User: The target is a HicB family antitoxin of a type II toxin-antitoxin system from a Patescibacteria bacterium: MTNNLNLNLSVSIFKEGKYFIAYSSALDISTAGKTFEESKKRFNEVVQIFFEETSKKGKLEETLSNLGWQKIKQQWSPPTFISHIQEEIRVQVPA

The starting nanobody is: QVQLQESGGGLVQAGDSLRLSCTTSGSDFALFDMGWFRQAPGEEREFGASIRTDDRTNYADSVKGRFTISRDNAKNTVYLQMNSLKAEDTAVYYCAASVMASGMKEENALYWGQGTQVTVSS

In silico complex, binder last:
Amino acid sequence: MTNNLNLNLSVSIFKEGKYFIAYSSALDISTAGKTFEESKKRFNEVVQIFFEETSKKGKLEETLSNLGWQKIKQQWSPPTFISHIQEEIRVQVPA
Amino acid sequence: QVQLQESGGGLVQAGDSLRLSCTTSGSDFALFDMGWFRQAPGEEREFGASIRTDDRTNYADSVKGRFTISRDNAKNTVYLQMNSLKAEDTAVYYCAASVMASGMKEENALYWGQGTQVTVSS
């Protein structure tokens, strides 16, 4: 018997070369696809695998806690997403 | 559910080359970052090389420039080309699969192969 979890995760999708990368900081999970839609599909599959395998190993609670999740009334909640911003940052790089 | 199977190990002389293969079954290979770890006699298992789903690679300093990791998603296979082998490369080589963005580490690998022995005689 399985427990269904409905998760609202912030997922960033960005392009690196020919790949679309899907990333979640809440889970520290990323994967790639050759299209935007493929990266989204693969990300959902990888999240499912992550929860299944860490649960099978008895490490799900430890792993989520180390990622900053909190267990409240026997339900796991991801870290609260506040904002995504883009800023211009000027840096000096040693040469 | 997912099974990793290494092949290509053996006995070689120092300076030789060897190519390891690791084939996956039971899941979509393209979902996973893949890597190779090794364990010499009496030592802890250590990271060797990894290749991400976007083909980016990472190498331990001890193998950089001599080993090359590559992947073929159509064949569900990851390869480790080992050149200029040294006696200190003698180890059991393990294939691993992971999904973690922070990089492949022993503690975050989801699946492991059974290992293949590489022995480099001087």

How does it sit?

Expert: Numbered sequentially along each chain, the nanobody's CDR1 meets the target helix carrying Arg42, Glu45, Val46 and Ile49. CDR2 lies against the target's strands around Glu16, Tyr19 and Ala32, while CDR3 pairs with the backbone of target Asp28 and reaches target Glu53 and Lys57. All structures and effects here are computed, judged by a structure prediction model's view of the interface with no laboratory measurement.

User: What happens when the nanobody takes p.Ala30Gln, p.Val99Met, p.Ser102Arg and p.Tyr111His together?

Expert: Ala30 grazes target Thr31 and Arg42, and Val99 rests on target Ile29 and Val46. Ser102 and Tyr111 hydrogen-bond to target Asp28 and Glu53, respectively. Predicted affinity decreases sharply. The model finds no reliable placement, so contacts cannot single out a cause.

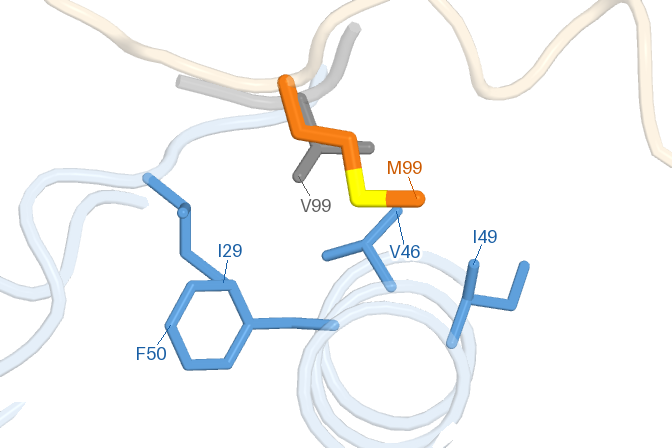
The p.Val99Met site, old side chain gray and new orange, with target Ile29, Val46, Ile49 and Phe50 in blue. The close-ups each come from a single predicted structure, whose polar contacts are dashed; the text follows the consensus of the predictions, so the two can differ.

User: And p.Phe32Val?

Expert: Phe32 leans on target Ile49. The variant is predicted to bind more weakly than the start. Valine makes no lasting contact, probably being too short to reach that hydrophobic patch.

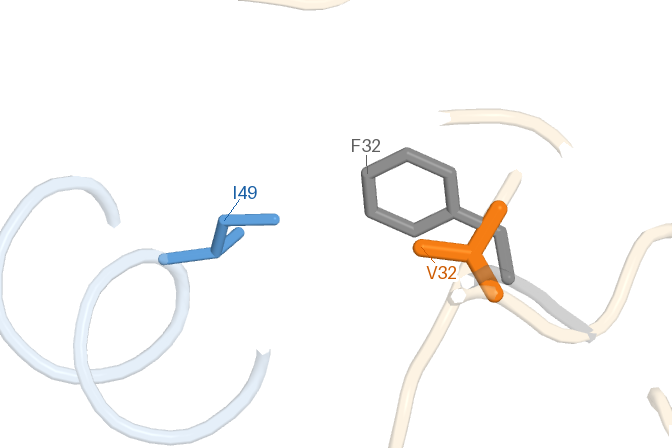
The p.Phe32Val site beside target Ile49.

User: What about p.Ala101Leu?

Expert: Ala101 touches target Tyr23 and pairs backbones with target Asp28. Predicted affinity is lower. Leucine keeps both and adds target Ser30, but neighboring Met100 loses its packing on target Asp28, suggesting that the bulk disturbs the loop.

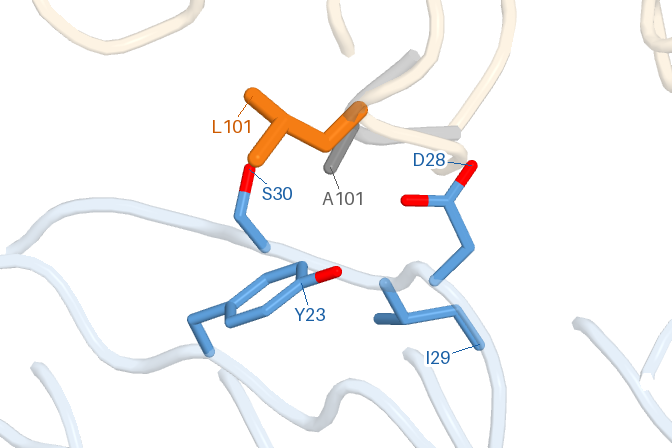
The p.Ala101Leu site with target Tyr23, Asp28, Ile29 and Ser30.

User: How does p.Met100Arg fare?

Expert: Met100 lies against target Asp28 and Phe50. Predicted affinity increases, making this the current lead. Arginine forms a salt bridge with that aspartate and hydrogen-bonds to its backbone, so charge pairing seems worth more here than methionine's hydrophobic contact.

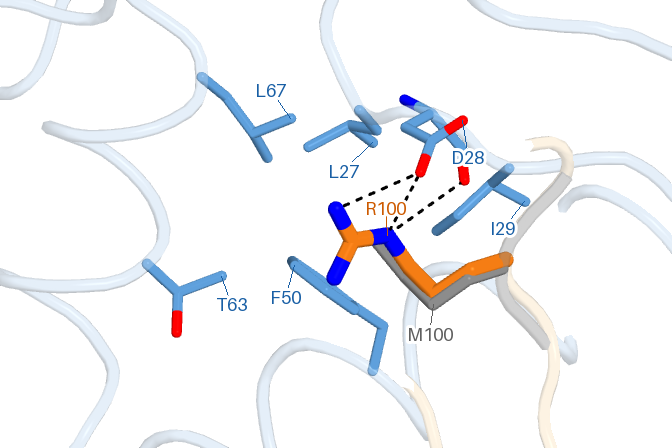
The p.Met100Arg site with target Leu27, Asp28, Ile29 and Phe50.

User: What does p.Leu31Tyr do on that background?

Expert: Leu31 sits against target Arg42, Glu45 and Val46. By the model, this variant is less likely to bind. Tyrosine adds contact with target Ile49 and a hydrogen bond to Glu45, but nanobody Asp55 loses its bond to target Tyr19. The ring may shift the binder's seating.

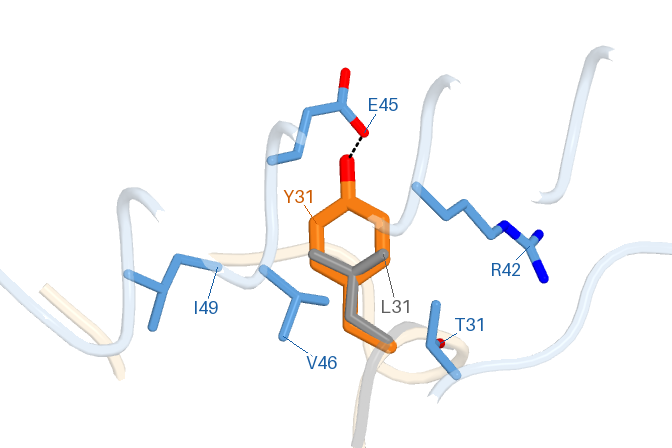
The p.Leu31Tyr site with target Arg42, Glu45, Val46 and Ile49.

User: And p.Asp33His?

Expert: Asp33 has no consistent contact with the target. The variant is predicted to bind more tightly and becomes the current lead. Histidine hydrogen-bonds to the side chain and backbone of target Ser30, while nanobody Thr53 and Asp55 settle against target Thr31 and Tyr19. It likely supplies polar anchoring that aspartate does not.

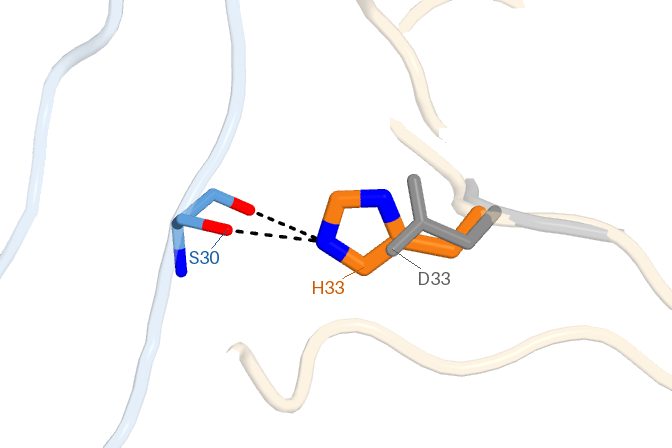
The p.Asp33His site beside target Ser30.

User: What about p.Asp28Gln in the nanobody?

Expert: The nanobody's Asp28 sits near target Glu45, a like charge. Predicted affinity is essentially unchanged, so the lead stands. Glutamine only brushes target Ile49, and removing the repulsion apparently achieves little by itself.

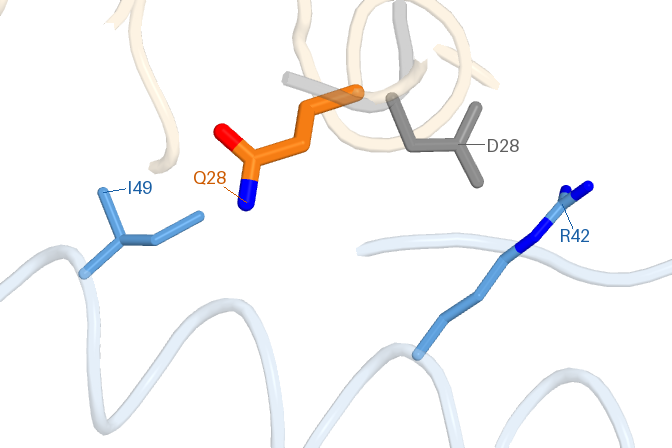
The p.Asp28Gln site with target Arg42 and Ile49.

User: How about p.Tyr111Phe?

Expert: Tyr111 rests on target Glu53 and hydrogen-bonds to it. Predicted affinity holds steady, and the mutation is not kept. Phenylalanine packs against target Ile49 and Glu53, suggesting the hydroxyl is dispensable.

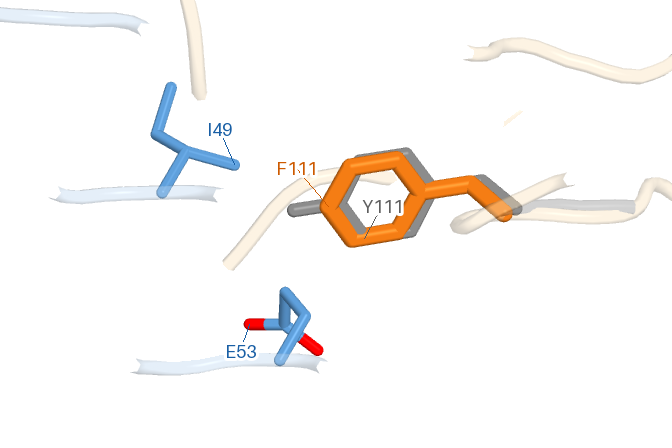
The p.Tyr111Phe site with target Ile49 and Glu53.

User: And p.Tyr111Arg?

Expert: This replaces the same tyrosine on target Glu53. The variant is predicted to bind about as well as the current lead, which stays. Arginine forms a salt bridge with Glu53, perhaps offset by nanobody Thr53 and Asp55 losing some packing.

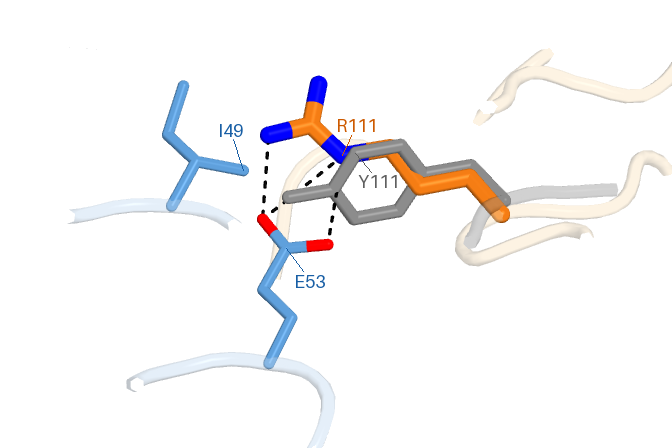
The p.Tyr111Arg site with target Ile49 and Glu53.

User: What does p.Asp54Asn do?

Expert: Asp54 touches target Tyr19 and Ile21, close to the like-charged Glu16. Predicted affinity barely moves, leaving the lead in place. Asparagine hydrogen-bonds to target Glu16, but nanobody Asp55 loses its packing on target Tyr19, which may cancel the benefit.

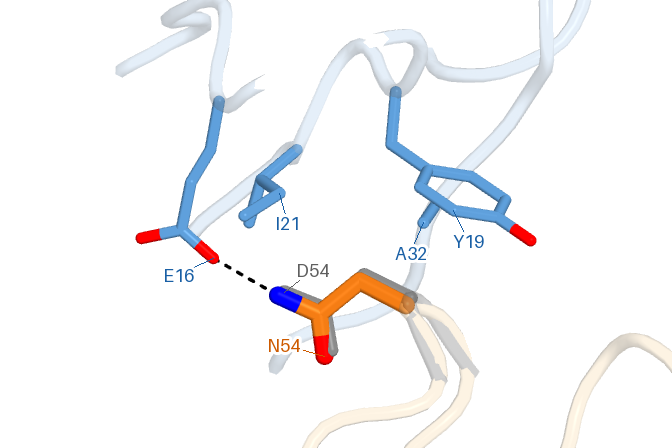
The p.Asp54Asn site with target Glu16, Tyr19, Ile21 and Ala32.

User: What about combining p.Asp28Lys, p.Phe29Leu, p.Asp54Gly and p.Tyr111Phe?

Expert: Nanobody Asp28 and Asp54 face target Glu45 and Glu16, Phe29 has no stable target contact, and Tyr111 bonds to target Glu53. Predicted affinity is higher, and all four mutations enter the current lead.

Lys28 forms a salt bridge with target Glu45, despite nearby target Arg42. Leu29 stays off the interface, Gly54 only skims it, and Phe111 rests on target Ile49 and Glu53. Nanobody Thr53 gains packing on target Ala32. Better charge matching is a plausible reason, but no single mutation can be credited.

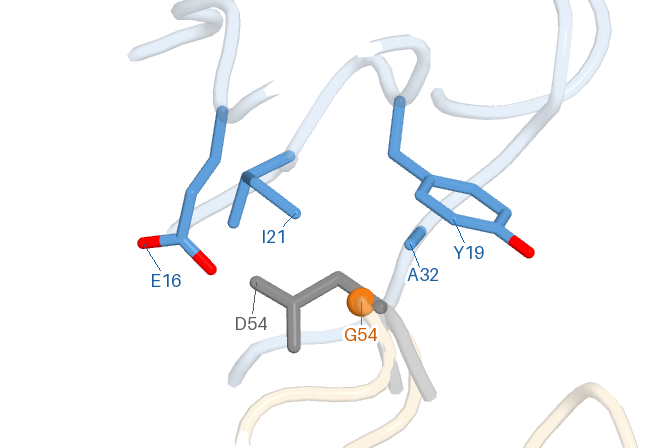
The p.Asp54Gly site with target Glu16, Tyr19, Ile21 and Ala32.

User: And p.Phe32Leu, p.Val99Ile, p.Arg100Gln and p.Ser102Asn together?

Expert: Phe32 contacts target Ile49, and Val99 nestles among target Ile29, Val46 and Phe50. Arg100 and Ser102 both hold target Asp28. The variant is predicted to bind far more weakly. Ile99 preserves valine's contacts, but Leu32 loses hold of the target, and Gln100 and Asn102 merely graze it. Those losses probably matter, though their shares cannot be separated.

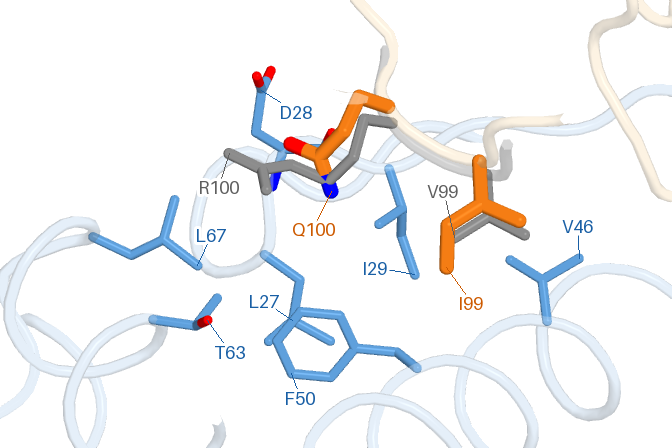
The p.Val99Ile and p.Arg100Gln sites with target Asp28, Ile29, Val46 and Phe50.

User: How does p.Asp55Ser fare?

Expert: Asp55 packs against target Tyr19 and hydrogen-bonds to it. Predicted affinity stays about level, so the lead is unchanged. Serine hardly reaches the tyrosine, while nanobody Ala109 regains a backbone bond to target Lys57, possibly compensating.

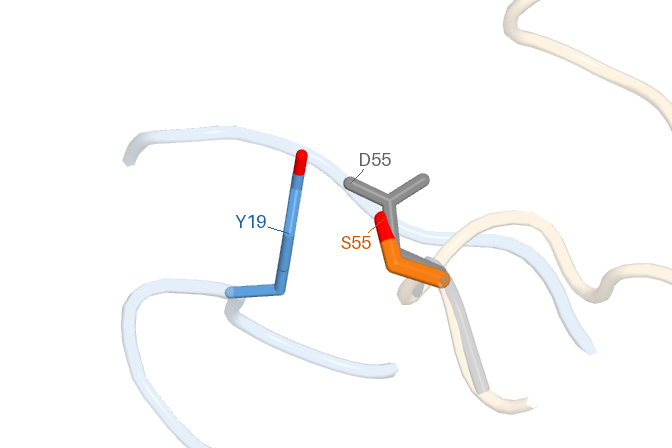
The p.Asp55Ser site beside target Tyr19.

User: And p.Asp55Ala?

Expert: This replaces the same partner of target Tyr19. By the model, binding is about as likely as before, and Asp55 stays. Alanine scarcely touches the tyrosine and nothing is gained elsewhere, so that hydrogen bond seems to contribute little.

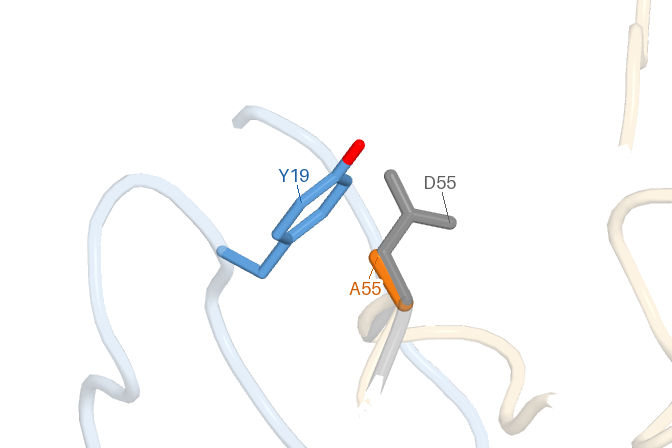
The p.Asp55Ala site beside target Tyr19.

User: What happens with p.His33Leu, p.Thr53Tyr, p.Val99Leu and p.Ala101Gln?

Expert: His33 bonds to target Ser30, and Thr53 to the backbone of target Ala32. Val99 lies on target Ile29, Val46 and Phe50, and Ala101 on target Tyr23, Asp28 and Ile29. Predicted affinity is much lower.

Leu33 loses contact, Leu99 keeps valine's partners, and Tyr53 and Gln101 hydrogen-bond to target Ser30. Nanobody Arg52 gains a salt bridge with target Glu16, but Lys28 and Asp55 let go of target Glu45 and Tyr19. Losing histidine while crowding the strand could explain the result, though no mutation is isolated.

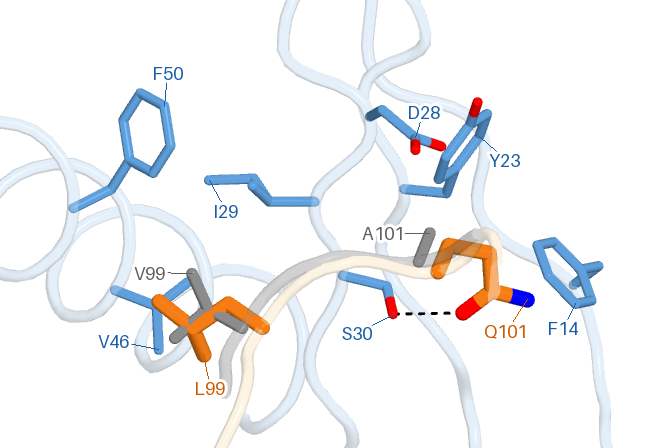
The p.Val99Leu and p.Ala101Gln sites with target Tyr23, Asp28, Ile29, Ser30, Val46 and Phe50.

User: What about p.Leu31Phe?

Expert: Leu31 fits against target Arg42, Glu45 and Val46, and its backbone bonds to target Thr31. Predicted affinity decreases. Phenylalanine retains these and reaches target Ile49, but nanobody Lys28 loses its salt bridge with target Glu45. As with tyrosine, an aromatic ring seems to unsettle contacts elsewhere.

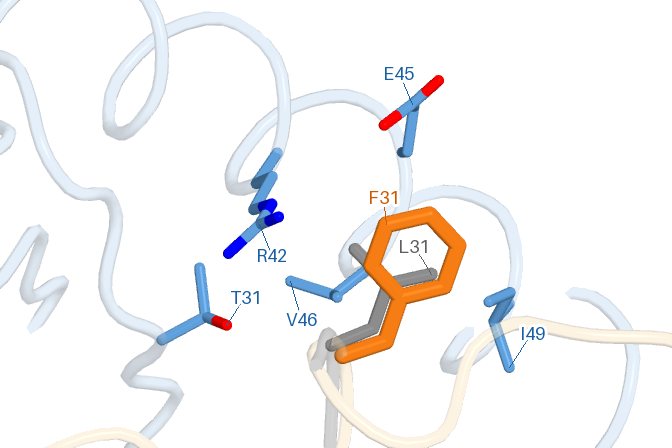
The p.Leu31Phe site with target Thr31, Arg42, Glu45, Val46 and Ile49.

User: And p.Leu110Tyr?

Expert: Leu110 hydrogen-bonds through its backbone to target Lys57. The model makes this variant less likely to bind. Tyrosine keeps that bond and adds packing on target Phe50 and Thr54, so the contacts do not explain the decline.

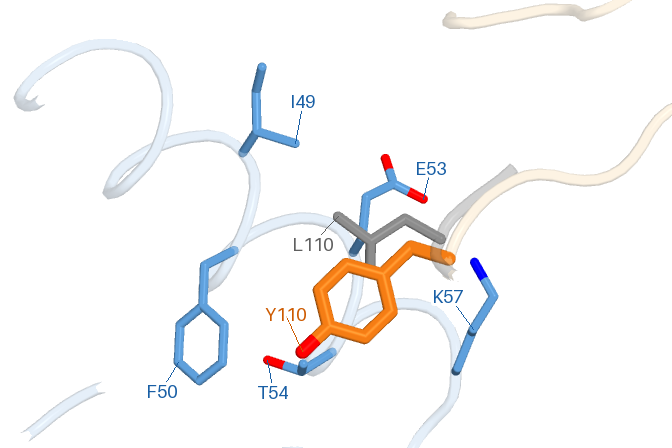
The p.Leu110Tyr site with target Phe50, Glu53, Thr54 and Lys57.

User: Which design is best overall?

Expert: The current lead, carrying p.Asp28Lys, p.Phe29Leu, p.Asp33His, p.Asp54Gly, p.Met100Arg and p.Tyr111Phe, has a confidently modelled interface and is predicted to bind far more tightly than the start: QVQLQESGGGLVQAGDSLRLSCTTSGSKLALFHMGWFRQAPGEEREFGASIRTGDRTNYADSVKGRFTISRDNAKNTVYLQMNSLKAEDTAVYYCAASVRASGMKEENALFWGQGTQVTVSS

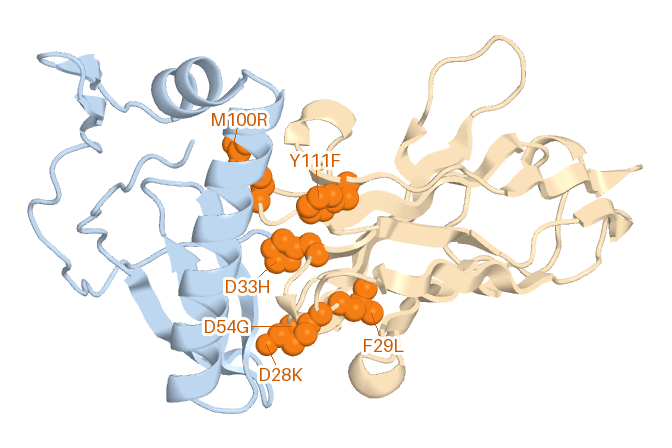
The final complex, target pale blue and nanobody pale orange, with side chains that differ from the start as orange spheres.

User: What does this target want from a binder?

Expert: The predictions favor polar anchors on the target strand from Asp28 to Ala32. Nanobody Arg100 pairs with target Asp28 and His33 bonds to target Ser30, each an individually supported gain. Val99 and Ala101 pair backbones with that strand, and Ser102 and Thr53 add hydrogen bonds, though of these only Ala101 is varied alone.

Against the target helix, the model prefers leucine to an aromatic at nanobody position 31, and phenylalanine to valine at 32, where reaching target Ile49 appears important. Lys28 and Gly54 remove negative charges facing target glutamates, but are supported only within a combination. Positions 55 and 111 tolerate each single substitution tried.

The predictions argue against shrinking Phe32 or adding bulk at nanobody positions 31, 101 and 110, where extra contacts come with lower predicted affinity.